Antibody Fv substitutions against the protein Q58102

Target sequence (UniProt Q58102): LMDVHVLFSGGKDSSLSAVILKKLGYNPHLITINFGVIPSYKLAEETAKILGFKHKVITLDRKIVEKAADMIIEHKYPGPAIQYVHKTVLEILADEYSILADGTRRDDRVPKLSYSEIQSLEMRKNIQYITPLMGFGYKTLRHLASEFFILEEIKSGTKLSSDYEAEIRHILKERGESPEKYFPEHKQTRVVGLKKEI

Starting antibody sequence: VH: EVQLVESGGGLVKPGGSLRLSCAASGFTFSDYYMSWVRQTPEKRLEWVAYISSSGSTIYFPDSVQGRFTISRDNAKNSLYLQMNSLRAEDTAVYYCAREPWYDDEYFDYWGQGTTVTVSS VL: DIVMTQTPLSLSVTPGQPASISCKSSQSLLHYEGKTYLNWYLQKPGQSPQLLIYEVSNRFSGVPDRFSGSGSGTDFTLKISRVEAEDVGVYYCMQSIQLPYTFGGGTKVEIK

The predicted pose of the binder on its target:
Amino acid sequence: LMDVHVLFSGGKDSSLSAVILKKLGYNPHLITINFGVIPSYKLAEETAKILGFKHKVITLDRKIVEKAADMIIEHKYPGPAIQYVHKTVLEILADEYSILADGTRRDDRVPKLSYSEIQSLEMRKNIQYITPLMGFGYKTLRHLASEFFILEEIKSGTKLSSDYEAEIRHILKERGESPEKYFPEHKQTRVVGLKKEI
Amino acid sequence: EVQLVESGGGLVKPGGSLRLSCAASGFTFSDYYMSWVRQTPEKRLEWVAYISSSGSTIYFPDSVQGRFTISRDNAKNSLYLQMNSLRAEDTAVYYCAREPWYDDEYFDYWGQGTTVTVSS
Amino acid sequence: DIVMTQTPLSLSVTPGQPASISCKSSQSLLHYEGKTYLNWYLQKPGQSPQLLIYEVSNRFSGVPDRFSGSGSGTDFTLKISRVEAEDVGVYYCMQSIQLPYTFGGGTKVEIK
Repeated sequence: LMDVHVLFSGGKDSSLSAVILKKLGYNPHLITINFGVIPSYKLAEETAKILGFKHKVITLDRKIVEKAADMIIEHKYPGPAIQYVHKTVLEILADEYSILADGTRRDDRVPKLSYSEIQSLEMRKNIQYITPLMGFGYKTLRHLASEFFILEEIKSGTKLSSDYEAEIRHILKERGESPEKYFPEHKQTRVVGLKKEI
Repeated sequence: EVQLVESGGGLVKPGGSLRLSCAASGFTFSDYYMSWVRQTPEKRLEWVAYISSSGSTIYFPDSVQGRFTISRDNAKNSLYLQMNSLRAEDTAVYYCAREPWYDDEYFDYWGQGTTVTVSS
Repeated sequence: DIVMTQTPLSLSVTPGQPASISCKSSQSLLHYEGKTYLNWYLQKPGQSPQLLIYEVSNRFSGVPDRFSGSGSGTDFTLKISRVEAEDVGVYYCMQSIQLPYTFGGGTKVEIK
């Protein structure tokens, strides 16, 4: 079976992507990115155990999220910075792994590679980049998630999350900025249990 | 059909306690996040408590933090609000409200409400 | 906390005429992932609130197409293209971008 490396936050979308790939006959390996700022990966580790997939944490250069913080301070909006980090992570992982996936959805804006960006990444790195959720609308994703997952919401600013936001918030605080100025204390979803065997 | 029915409201003196209940039916209760929202006599709506589907994550606004407790019993399809150290400003109609899950951040169904009056 | 300000406080509308309600937030309700977390509720006389519109412009199931929502950032509008008797009540906006969730003060709509 073909191995696929899935960028994994422990949230509903990256978890559902892994489940779909498993059902399609792939062997999913979950990857959570850390930048050495704080141990933001711990909730993703817990979710990976719940899902029963192999999981590793890869620590990348802190400078990536320091640049993201620079971009946020300059632009007063986090979207471009989140996009920069995600694209950079994909470029780095593409040097190591031949089949990459993530939880990007059809209705996402950021982070999301355009069609031409996907084509460029695949051609330059000689890889496959798979976005299993892109073919599904919201209604279908909700149905599929409801068959597999027990979900819980947490505030993005009150608990560690395994997306890029937690470490970027920390850097902003170190620089004397208020992270809440740029990142609302919005609830984020994580998978805390299974309803159904995968 | 989705139904949410609140009970346990009444008249209570300042400093007293009251426990509200919400009975749910017509849906898989354990799949949904639940909140309590109150409506003051001035008709203002205030969110006052949130509980996740498993019951493990709970939030309150500052106005009731430390005085109110929220819980659920998924086996009984029931949501509870324990209100302690009640004040006159807690006088309101209390609604239980259902929050759909998976990217939905709104209250799609509300109960009929139960009235709490805090008065000497 | 995000303050939600509704205007007007009340409307008196001739049946069949349009109505427009404004809601302004003290900070942007746009999340950087692209969603805007502004919702509208109607409380008819003697009833509990009911959802009308979620995420600025999406009508909830069963809501007539005479209701429409628009806006962005901090400035939002609910429009009723032709007010009917059953539309009487108090309209509330709510932000759900962050906790605590907060509501506007309400706009009472009456038939003249």

The site on the target included a basic patch (K12, R105 and R142) around Y138, a strand from I150 to K155, a stretch from P184 to K187, and a nonpolar patch of Y77, P78, I82 and F183. Antibody residues are marked HC (heavy chain) or LC (light chain) and numbered sequentially along each chain; unmarked residues are the target's. All structures and binding outcomes here were computed, not measured.

1. The first design combined HC Y102->F and HC D104->S. The tyrosine had lain against K12, Y138, L141, R142 and A145 and hydrogen-bonded to D13, while the aspartate engaged Y138 and formed a salt bridge with R142. The design was predicted to bind far more weakly than the start. It could not be placed reliably on the target. Removing an acid from the basic patch may have contributed, but neither substitution was tested alone.

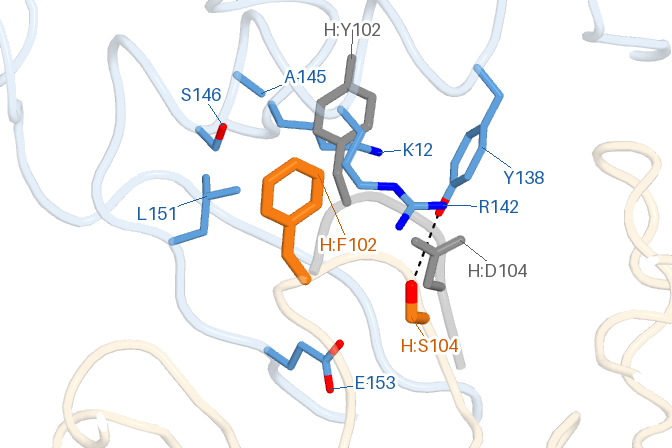
HC Y102->F and HC D104->S near K12, Y138 and R142, with old side chains gray, new ones orange and target residues blue. Dashes in these pictures mark polar contacts in a single prediction; the discussion ignores those that don't recur across predictions.

2. Next came HC S53->T, HC D104->E and LC E33->Q. The serine had hydrogen-bonded to the L151 backbone, the aspartate had met Y138 and R142, and the glutamate had paired with R109, backbone to backbone. Predicted binding was weaker, so the start remained the current lead. The threonine only grazed L151, while the other two positions kept their contacts. The lost hydrogen bond was a possible cause in this setting.

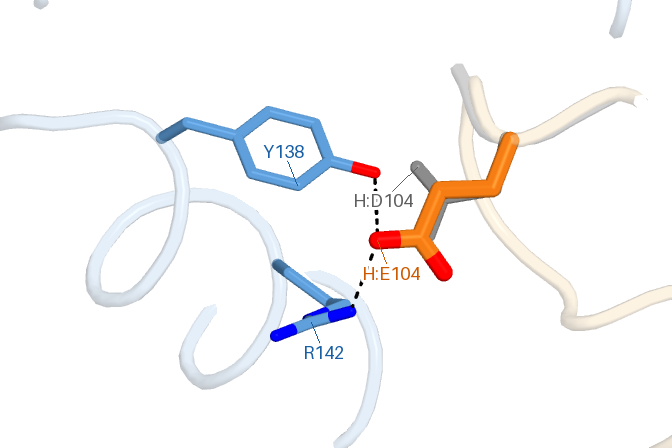
HC D104->E beside Y138 and R142.

3. HC E105->L was paired with LC S96->T. The glutamate had bonded to H186 and K187, though close to the like-charged E153; the serine had brushed H186. This design was predicted to bind much more weakly than the current lead. No dependable model of the complex emerged. Leucine can form neither a salt bridge nor a side-chain hydrogen bond, a plausible cost, although the threonine may share the blame.

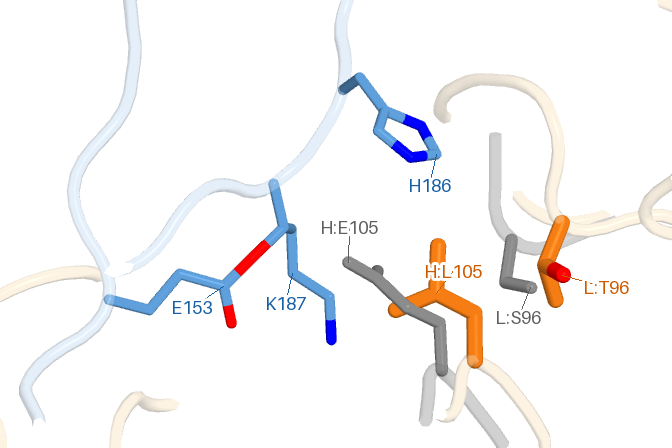
HC E105->L and LC S96->T near E153, H186 and K187.

4. HC D103->E lengthened an acid paired with K12 and R105, and LC L99->W enlarged a residue resting on K155 and K187. The design was predicted to bind more tightly and became the current lead. The glutamate kept its salt bridges and added packing on K12 and Y138, despite approaching D13. The tryptophan touched K187, and its backbone bonded to that of E185. The acid's longer reach may have helped, though it was not isolated.

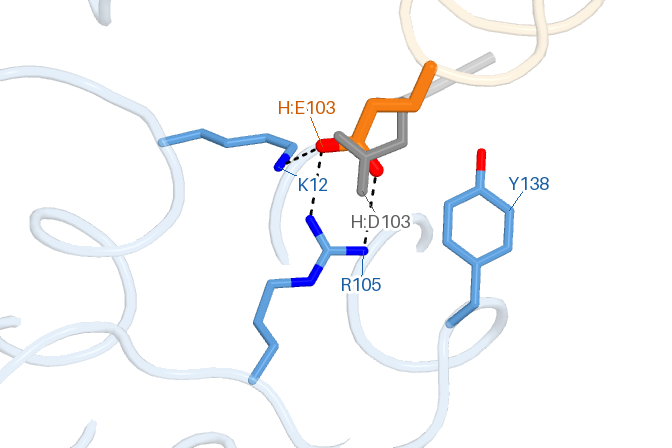
HC D103->E among K12, R105 and Y138.

5. This design carried HC S52->N, HC Y102->F and HC D104->E. The serine had skimmed E153, the tyrosine now bonded to K12 and touched L151 and T189, and the aspartate held Y138 and R142. The combination was predicted to bind more weakly and was dropped. The asparagine gained a hydrogen bond to E153, the phenylalanine lost the one to K12, and the glutamate preserved its contacts. Nearby losses may have mattered: HC Y50 stopped bonding to E153, and HC W101 left S146 and L151.

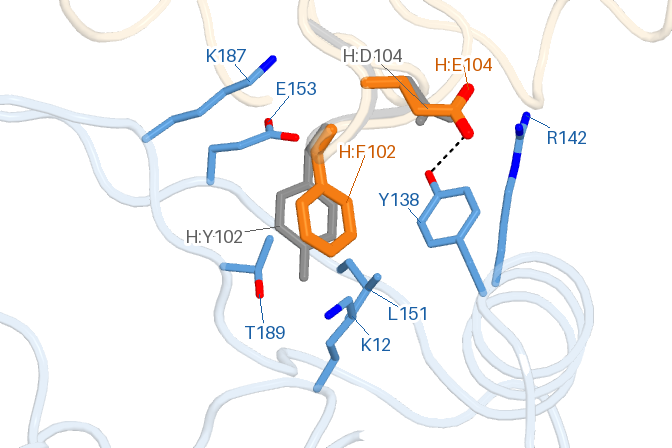
HC Y102->F and HC D104->E with K12, Y138, R142 and L151.

6. HC Y50->W, HC S54->R, HC Y102->F and LC E33->Q came together. HC Y50 had hydrogen-bonded to E153 and K187, HC Y102 to K12, and the LC E33 backbone to R109; the serine had no lasting partner. Tighter binding was predicted, and all four were carried forward. The tryptophan packed against E153 and K187, while the arginine reached I150 and formed a salt bridge with E152. The phenylalanine lay along K12 and K187 to T189, and the R109 bond survived. Added packing and charge pairing perhaps outweighed the lost hydroxyls.

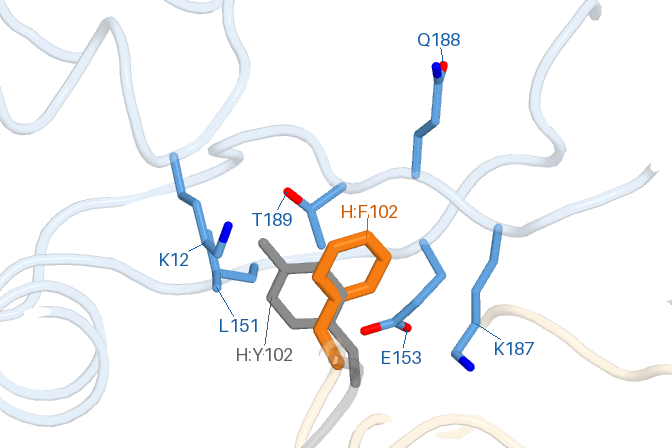
HC Y102->F near K12, K187, Q188 and T189.

7. HC Y33->F removed a hydroxyl that had bonded to E153. Predicted binding scarcely changed, and the current lead kept its tyrosine. The new ring still rested on E153, suggesting that the hydrogen bond was dispensable.

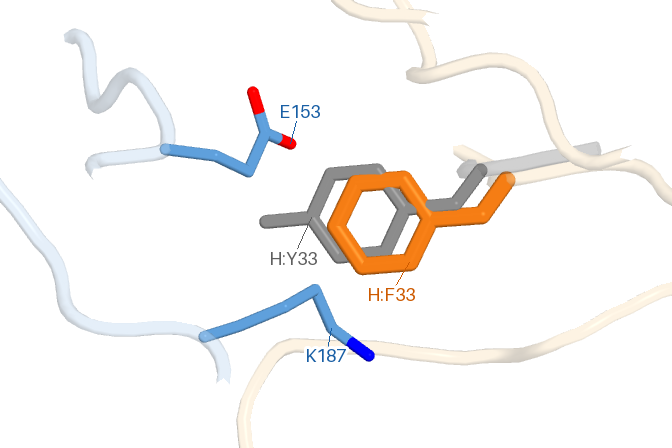
HC Y33->F beside E153 and K187.

8. LC W99->L restored the original residue where tryptophan had made a backbone bond to E185. The design was predicted to bind about as tightly as the current lead and was not adopted. Leucine traded that bond for packing on K155 and K187, apparently an even exchange. This hinted that HC D103->E had mattered more in design 4.

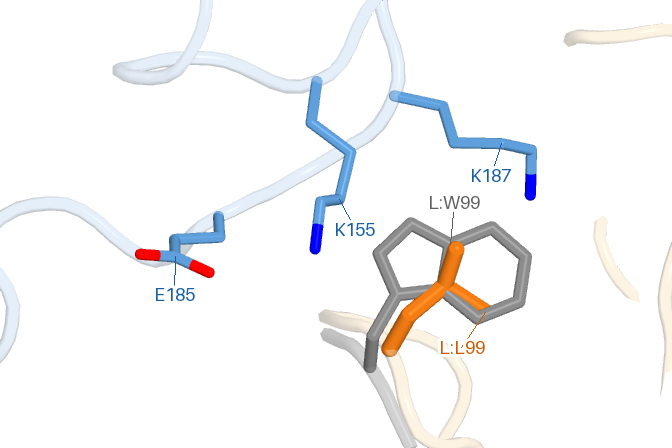
LC W99->L with K155, E185 and K187.

9. HC D104->E and LC K35->R altered the acid that engaged Y138 and R142 and a lysine that just reached Y138. The prediction was essentially level, leaving the current lead in place. The glutamate reproduced the aspartate's contacts and the arginine found no stable partner, which probably explained the tie.

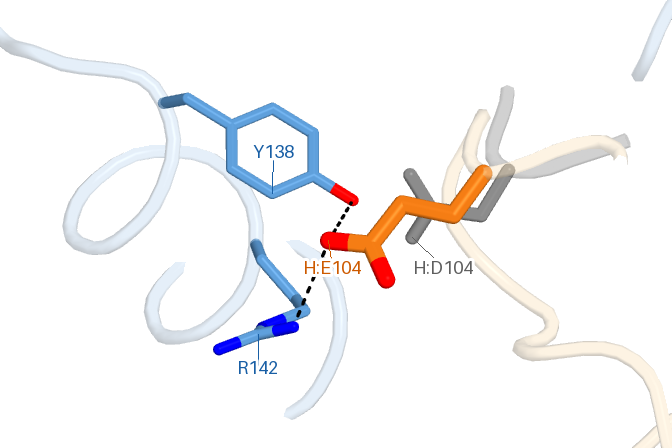
HC D104->E facing Y138 and R142.

10. HC S53->T was combined with LC K35->R. The serine by now had no persistent contact, and the lysine grazed Y138. Predicted to bind more tightly, this design became the current lead. Neither new residue steadily touched the target, so direct contacts did not explain the gain. An indirect effect was possible, since HC F102 gained contact with Y138 and HC W101 with S146.

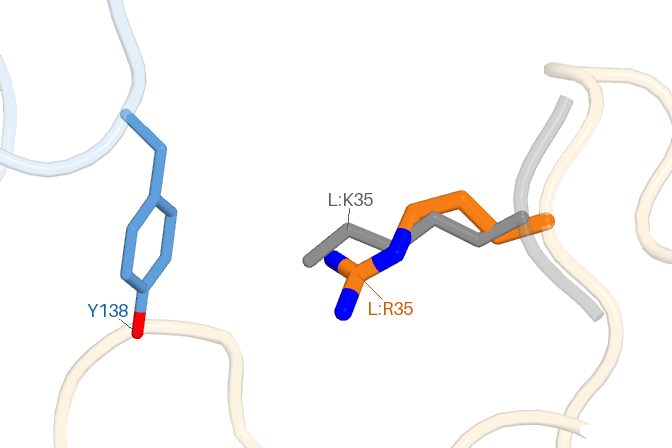
LC K35->R near Y138.

11. This design introduced HC S35->N, HC S52->N, HC D104->E, LC E55->K and LC W99->L. HC S52 had brushed E153, HC D104 had bonded to Y138, and LC W99 had met E185 and K187; the other two lacked steady contacts. Binding was predicted to tighten, and all five entered the current lead. HC N52 bonded to and packed on E153, HC E104 kept only its packing on Y138, and LC L99 rested on K155 and K187. HC N35 and LC K55 stayed unengaged. The E153 contact may have helped, but it had also appeared in design 5, so no single substitution could be credited.

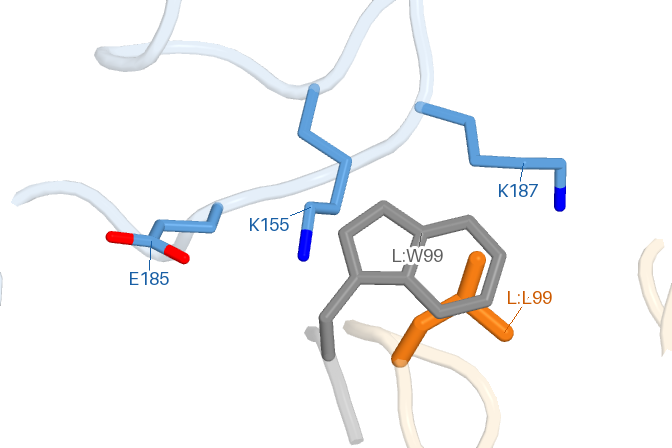
LC W99->L alongside K155, E185 and K187.

12. LC Q98->W replaced a glutamine that lay against E185 and bonded to its backbone. The result was predicted to bind far more weakly and was discarded. The tryptophan spread over I154, K155 and E185 to K187 but lost that bond. Hydrogen bonds from HC E105 to H186 and from LC Y32 to E165 also vanished. The bulky ring probably disturbed the surrounding polar network.

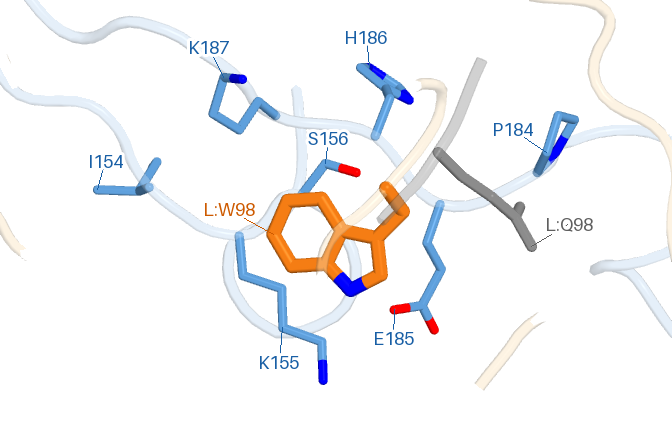
LC Q98->W among I154, K155, E185, H186 and K187.

13. HC R54->W, LC Q27->A and LC Q33->R changed residues that had, respectively, packed on I150, skimmed E180, and met D108 and R109. No clear change in binding was predicted, and the current lead stood. The tryptophan only grazed K195, and the alanine had no steady contact. The new arginine formed salt bridges with D13 and D108 but approached R105, so repulsion and lost packing may have offset the gains.

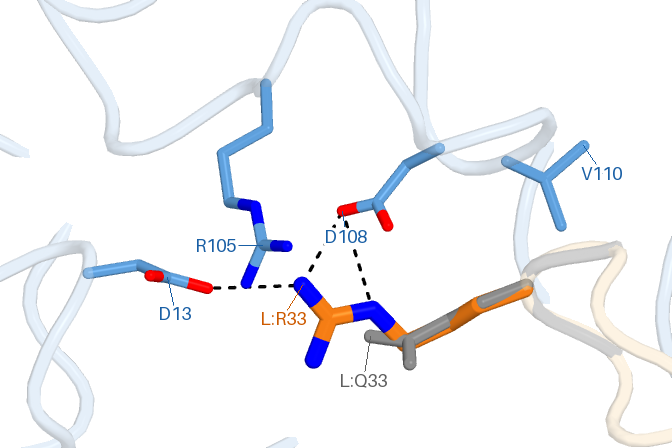
LC Q33->R near D13, R105 and D108.

14. LC Q27->K replaced the glutamine at the edge of E180. It was predicted to bind about equally well and was not kept. The lysine bonded to the E180 backbone, a peripheral contact that presumably added little.

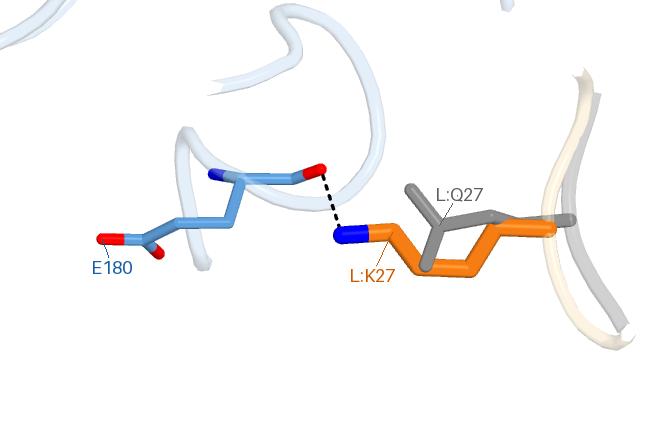
LC Q27->K beside E180.

Design 11 was the best overall, with a confidently modelled interface, and was predicted to bind far more tightly than the start. Its HC carried S35->N, Y50->W, S52->N, S53->T, S54->R, Y102->F, D103->E and D104->E, and its LC carried E33->Q, K35->R and E55->K.

Final sequence: VH: EVQLVESGGGLVKPGGSLRLSCAASGFTFSDYYMNWVRQTPEKRLEWVAWINTRGSTIYFPDSVQGRFTISRDNAKNSLYLQMNSLRAEDTAVYYCAREPWFEEEYFDYWGQGTTVTVSS VL: DIVMTQTPLSLSVTPGQPASISCKSSQSLLHYQGRTYLNWYLQKPGQSPQLLIYKVSNRFSGVPDRFSGSGSGTDFTLKISRVEAEDVGVYYCMQSIQLPYTFGGGTKVEIK

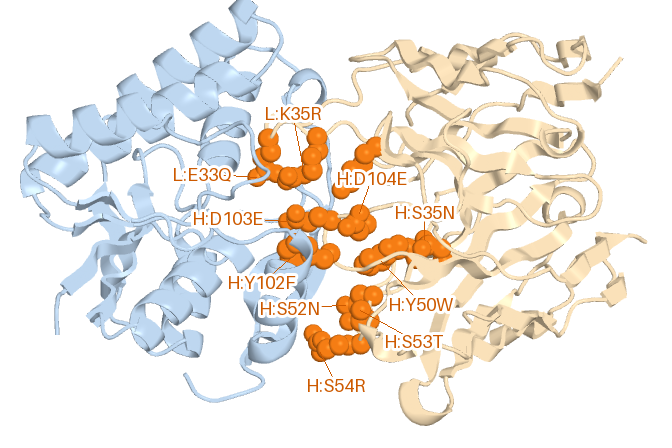
The final complex, with the target pale blue, the antibody pale orange and side chains that differ from the start as orange spheres.

The predictions favored acids facing the target's lysines: HC E103 at K12 and nearby R105, and HC E99 and HC E105 at K187. HC 104 accepted either acid beside Y138. Aromatic HC W101 and HC F102 covered the surface around R142, and LC Y32 covered the nonpolar patch. Along the strand, the favored design set rings at HC 33 and HC 50 and an amide at HC 52 against E153, with HC R54 on I150. LC H31, LC Y37, LC I97, LC Q98 and LC Y101 held P184 to K187 through packing and hydrogen bonds, while LC 99 accepted leucine or tryptophan.

The predictions most clearly disfavored tryptophan at LC 98. They also argued against removing the acid at HC 104 or HC 105, although each removal came with another substitution. Extra polar contacts from LC 27 or LC 33 brought no predicted gain in the designs tried.